# Mutating a minibinder against a plant SUMO

The surface that this 86-residue minibinder covers is a groove between a β-strand and an α-helix of small ubiquitin-related modifier (SUMO) from flowering plants (Mesangiospermae). Hydrophobic side chains line the groove, and lysines and arginines surround it.

Target sequence: MSGIPNSEQEETKPSTDQLVHINLKVKDQNQNEVFFRIKRNTQLKKLMTAYCDRQSVDPNTIVFLFDGRRLKETQTPEELDMEDGDEIDAMLHQTGGSTI

Starting binder sequence: SFFDDGGVRVEVEIEPPEEVGRDNVYRARVFVYRRDPDIAEYVPIAVRVPKGTSRREVLRRIREAARRALRREFGLENPELYLIVQ

Predicted starting complex, target first:
């Protein structure tokens, strides 16, 4: 037996990767949920950009909240002490022109 | 390279099975990386199989569920899948 092929089932090493990454849920006012995995030291701009691209919305029309506080693009999950499974609220900016 | 020619990387992380009666339930997360390896959107999936189902058949069922989710949620028809078994 010349060994087990590694490429058929990319098995990963133990879960030290979870110490680097965090899973977050973004929930909008219509109860739509979008799930992200992001590195804990990555700026949240990447999540905000990915979310707005996914939803096809102008980033200037969305405010992101965590624990009731407005998120800034330069903040990271690590500096905000976010934990795996935490939720971010995506709120339509009141001046964004939506009546509903 | 991390991305395929379509600029996409799909990873399926499979959790250990949970026993439910005469079945095993395998939960997984289907991660889609599009432009940046530092962030992925994902969707959860699950498959329920009888105990004694072969590992090969379990993985086949998981690939099928992942492909259905990819079509439904991301419009991806047949991306290459990289399975990660926890």

The binder's fourth strand pairs with the target's strand through backbone hydrogen bonds to target F35 and R37. Binder I39 rests against target F36, K46 and L47, while binder D36, D38, E41 and E73 form salt bridges with the basic rim.

All structures here are predictions, and every effect on binding is computed from them rather than measured. Each variant is compared with the reference, the best design so far. Residues belong to the binder unless marked as the target's.

## E13L

E13L, in the first strand, is a poorer predicted binder than the starting design. The glutamate's salt bridge to target R37 gives way to a leucine contact with target K13. The binder also moves: E11 and Y33 reach target R37, but D38 loses its backbone hydrogen bond and packing with target K39. That rearrangement may matter more than the lost charge.

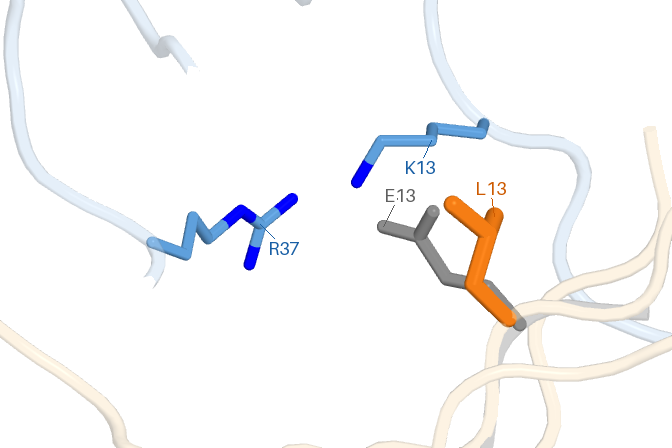
E13L beside target K13 and R37, with the old side chain in gray, the new one in orange and target residues in blue. The close-ups each come from a single predicted structure, whose polar contacts are dashed; some don't hold up in repeat predictions, and the text doesn't count them.

## Y82F

Y82F leaves predicted binding about the same. Neither ring makes a lasting target contact from this fifth-strand position, so the hydroxyl appears to contribute little.

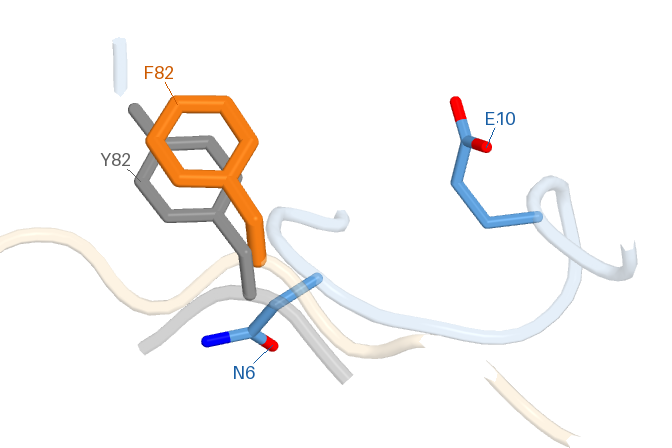
Y82F with target N6 and E10.

## R9L

With R9L, the design is expected to be a weaker binder. Neither arginine nor leucine consistently reaches the target from this first-strand site, so the contacts do not explain the loss.

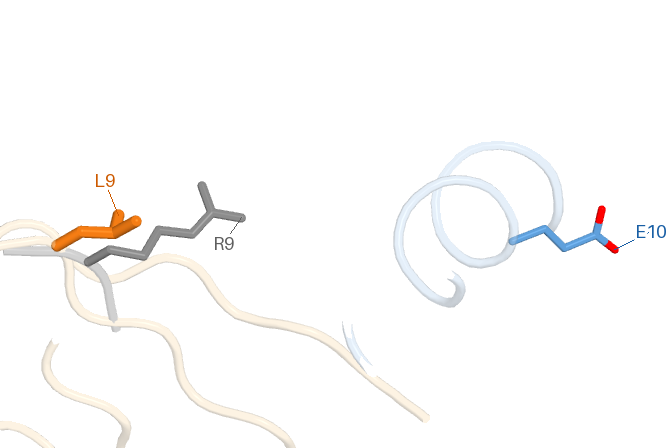
R9L with target E10.

## I84A

I84A is predicted to bind about as tightly as the reference. Isoleucine in the fifth strand lies against target T12, whereas alanine only grazes target E11, suggesting that this peripheral packing is dispensable.

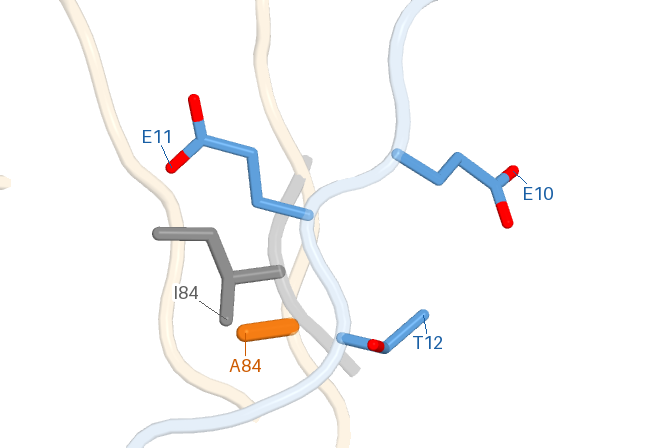
I84A with target E10, E11 and T12.

## R63Y

R63Y, in the helix, is a better predicted binder and becomes the reference. Arginine only brushes target E8, and tyrosine has no persistent partner in this model, although the binder settles differently. Removing a positive charge might suit a basic site, but no direct contact accounts for the gain.

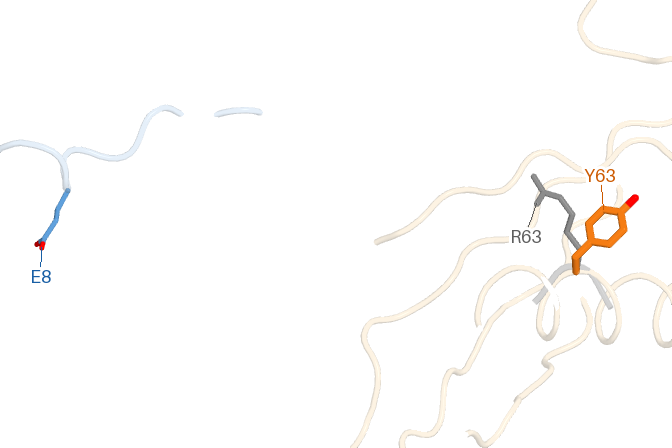
R63Y with target E8.

## D36S/Y42I/E73H

D36S/Y42I/E73H is predicted to bind more weakly and is dropped. S36 replaces the salt bridge to target K46 with a hydrogen bond, and H73 gives up both the salt bridge and the backbone hydrogen bond to target R54. I42 keeps the tyrosine's contacts and adds target R37.

Elsewhere, E13 parts from target R37 and E41 from target V34, while L83 meets target E10. Poorer charge pairing with the rim is a plausible cause, as is losing the aromatic ring, but these effects are not separated.

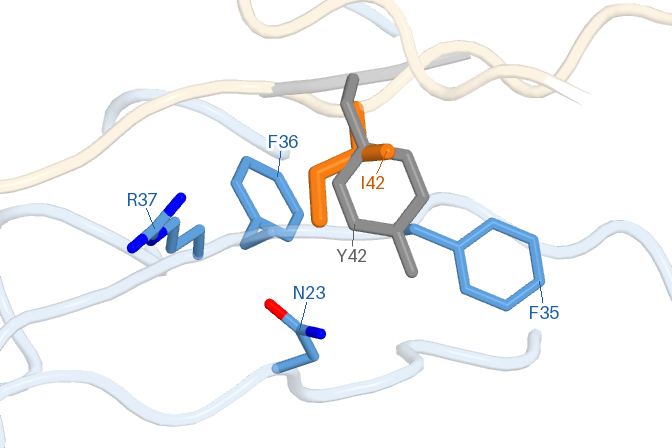
Y42I with target N23, F35, F36 and R37, the old binder overlaid on the new pose.

## F31Y

F31Y makes little difference to predicted binding, so the reference keeps phenylalanine. Either ring lies against target R37 from the third strand. That arginine loses its salt bridge with E13 but also its unfavorable neighbor R29, changes that may offset each other.

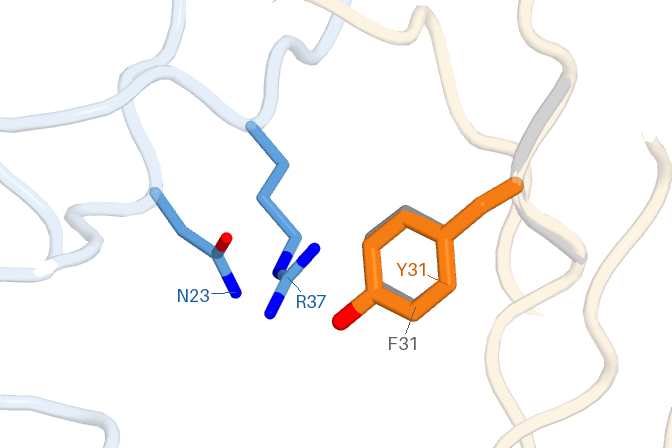
F31Y with target N23 and R37, the old binder overlaid on the new pose.

## F31Y/E41I/E80P

F31Y/E41I/E80P is expected to be a stronger binder, and all three mutations join R63Y in the reference. I41 gives up the glutamate's salt bridge to target R54 but still sits against target V34, F36 and R54. A hydrophobic, β-branched residue suits a strand and avoids placing a carboxylate against nonpolar groups, which may explain the gain.

As the binder repositions, Y31 hydrogen-bonds to target N23 and R29 moves away from target R37. P80 skims target S7 from a loop where glutamate had no regular partner. This variant cannot assign the credit to any one mutation.

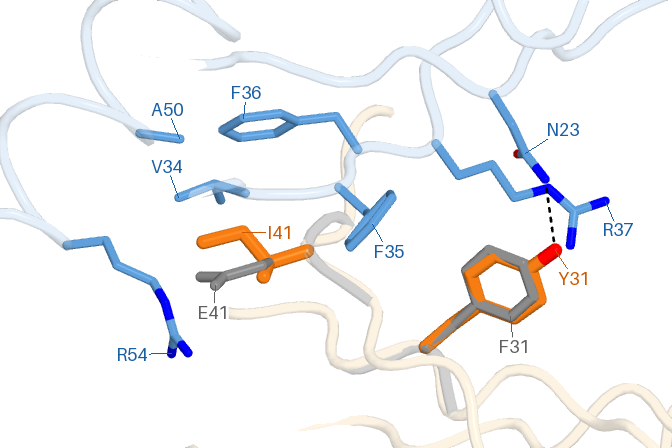
E41I and F31Y with target N23, V34, F36, R37 and R54, the old binder overlaid on the new pose.

## I39L

I39L is a comparable predicted binder and is not kept. Both isomers nestle among target F36, I38, K46 and L47, so the pocket seems to accept either shape. Target E11 gains a salt bridge with binder R9 but also comes near the like-charged binder E11.

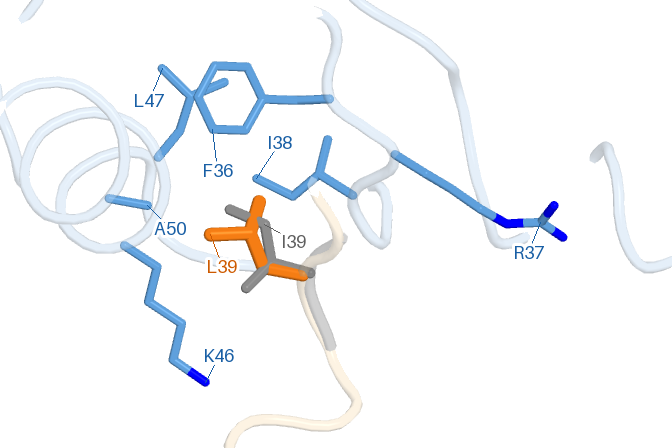
I39L with target F36, I38, K46 and L47.

## E73D

Predicted binding holds steady with E73D. The shorter side chain loses the salt bridge to target R54, while the backbone hydrogen bond survives. This particular ion pair therefore appears to be optional.

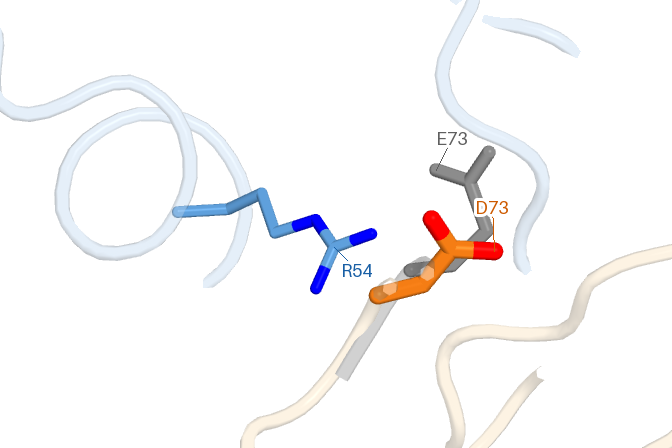
E73D with target R54.

## E11R/E73M/L81F

E11R/E73M/L81F is a far poorer predicted binder. Position 11 exchanges a salt bridge to target K13 for a positive charge near target R37. M73 keeps only the backbone hydrogen bond to target R54, and F81 loses the leucine's faint contact with target P5. Since E73D tolerates losing the same salt bridge, the charge reversal at 11 is the likeliest cause, though it is not tested alone.

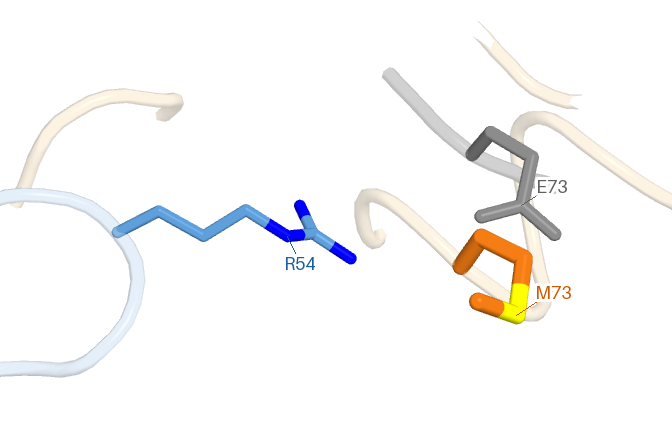
E73M with target R54.

## F2P

F2P is expected to bind much like the reference. This loop position near the binder's N-terminus has no stable target contact with either residue.

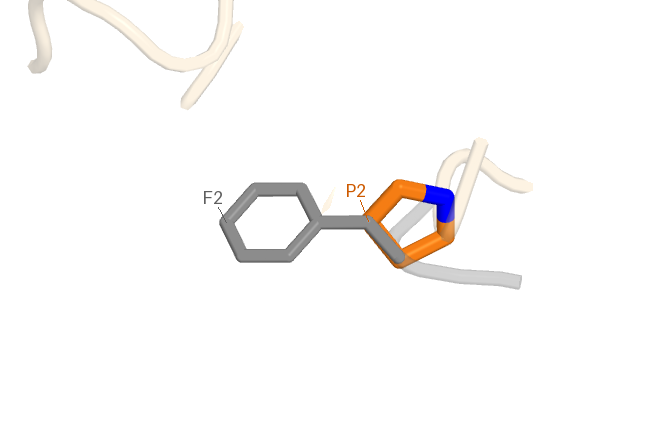
F2P, with no target residue near enough to draw.

## L83E

L83E has no clear effect on predicted binding. The leucine's light touch on target Q9 disappears and the binder's placement changes, but glutamate finds no partner from the fifth strand. Extra negative charge here appears to offer nothing.

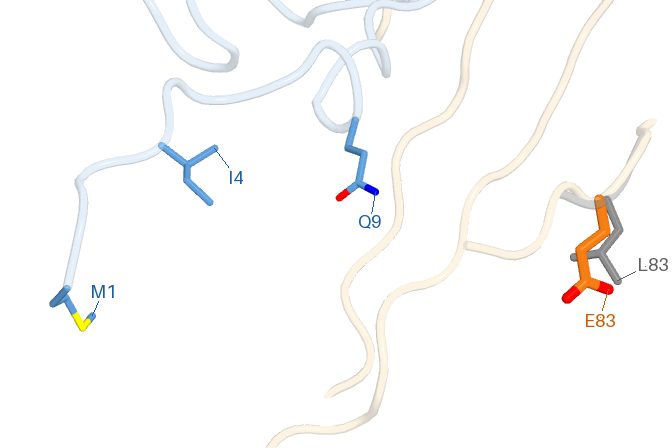
L83E with target M1, I4 and Q9.

## Y31F

The reversion Y31F is a similar predicted binder, and the reference keeps tyrosine. The ring still meets target R37, the hydrogen bond to target N23 vanishes, and R29 again approaches target R37. The hydroxyl thus looks unimportant in both backgrounds, pointing to E41I, E80P or both as the source of their variant's gain.

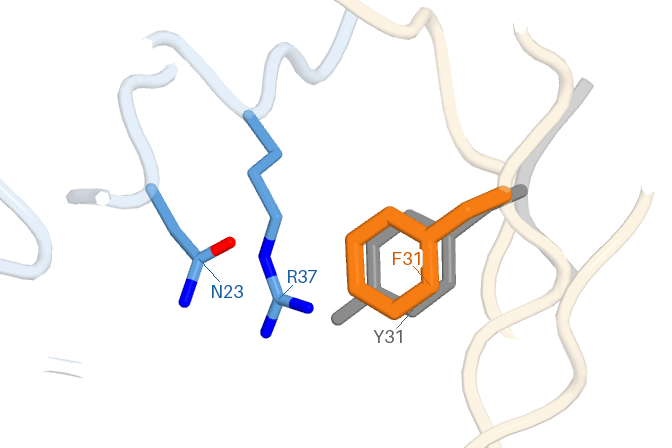
Y31F with target N23 and R37.

## P80Y

P80Y leaves the expected binding strength essentially unchanged. Where proline hardly reaches target S7, tyrosine lies along target N6, S7 and E8, hydrogen-bonding to that serine's backbone and to the glutamate. Y63 and N78 also gain contacts with this N-terminal tail. The tail is probably flexible, which could explain why the added contacts bring no advantage.

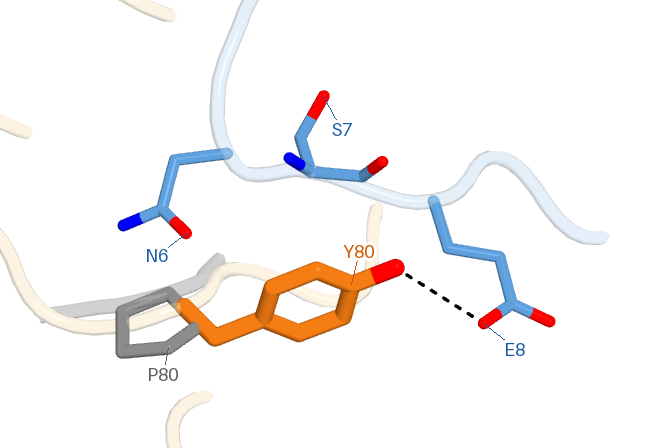
P80Y with target N6, S7 and E8.

## L59H

L59H is predicted to bind about as well as the reference. Leucine at this helix position has no steady partner, and histidine makes only glancing contact with target E8, apparently too little to matter.

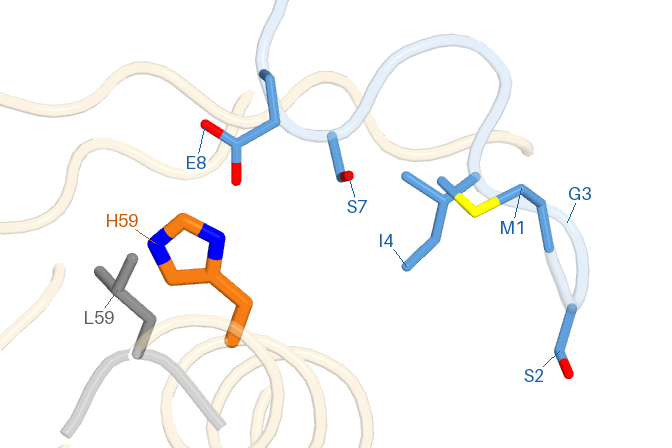
L59H with target tail residues including I4, S7 and E8.

## P44V/P80F/L81Y

P44V/P80F/L81Y is predicted to bind much more weakly. Valine loses the contact that P44 makes with target F35, and the new aromatic residues lose the marginal contacts with target S7 and P5. Because position 80 tolerates tyrosine, phenylalanine there is a less likely cause. Losing proline's packing against an aromatic ring is the most direct explanation, although L81Y may contribute.

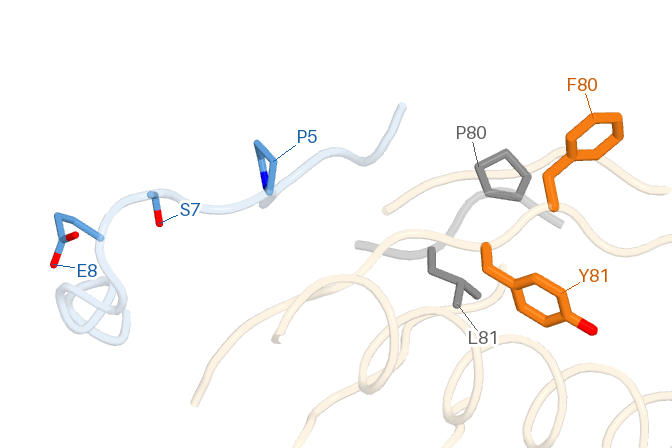
L81Y and P80F with target P5, S7 and E8.

## L59F/E73W/L83W

L59F/E73W/L83W is neither a better nor a poorer predicted binder. F59, like the leucine before it, stays unengaged, and W83 loses a slight contact with target Q9. W73 drops the salt bridge but keeps the backbone hydrogen bond to target R54, again suggesting that this side chain can vary.

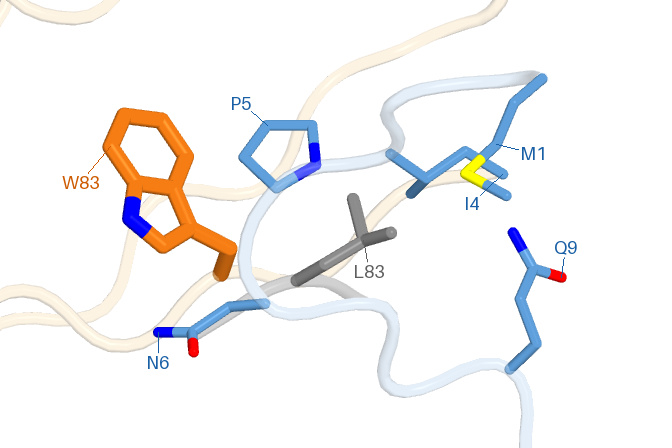
L83W with target M1, I4, P5, N6 and Q9.

## The design carrying F31Y/E41I/R63Y/E80P

The best design overall carries F31Y/E41I/R63Y/E80P. It is predicted to bind more tightly than the starting design, and its interface is modelled with confidence. In this complex, Y63 rests against target I4 and P5, and Y82 against target Q9.

Final binder sequence: SFFDDGGVRVEVEIEPPEEVGRDNVYRARVYVYRRDPDIAIYVPIAVRVPKGTSRREVLRRIYEAARRALRREFGLENPPLYLIVQ

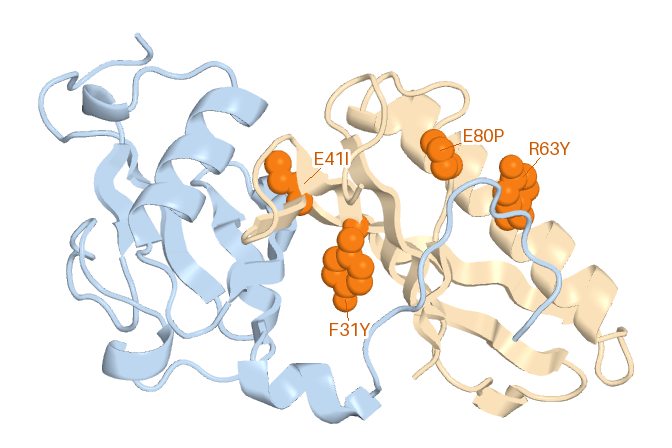
The whole final complex, with the target in pale blue, the binder in pale orange and side chains that differ from the start as orange spheres.

## What this target wants from a binder

The predictions favor a segment that pairs its backbone with target F35, R37 and K39 and presents hydrophobic side chains to the groove. Isoleucine or leucine fits position 39, and isoleucine at 41 probably suits target V34 and F36 better than glutamate does. Y42 and P44 cover target F35 and seem worth keeping, although each is changed only alongside other mutations.

Around this core, the favored designs place acids by the basic rim: D36 and D38 near target K46 and K39, and E11 near target K13. Position 31 accepts phenylalanine or tyrosine against target R37, and tyrosine is preferred over arginine at 63. At 73, the backbone hydrogen bond to target R54 appears to matter more than the charge.

The largest predicted losses, both from combined mutations, argue against adding positive charge near target R37 or uncovering target F35. Leucine at 9 or 13 is also disfavored, and extra contacts from position 80 to the target's tail bring no predicted benefit.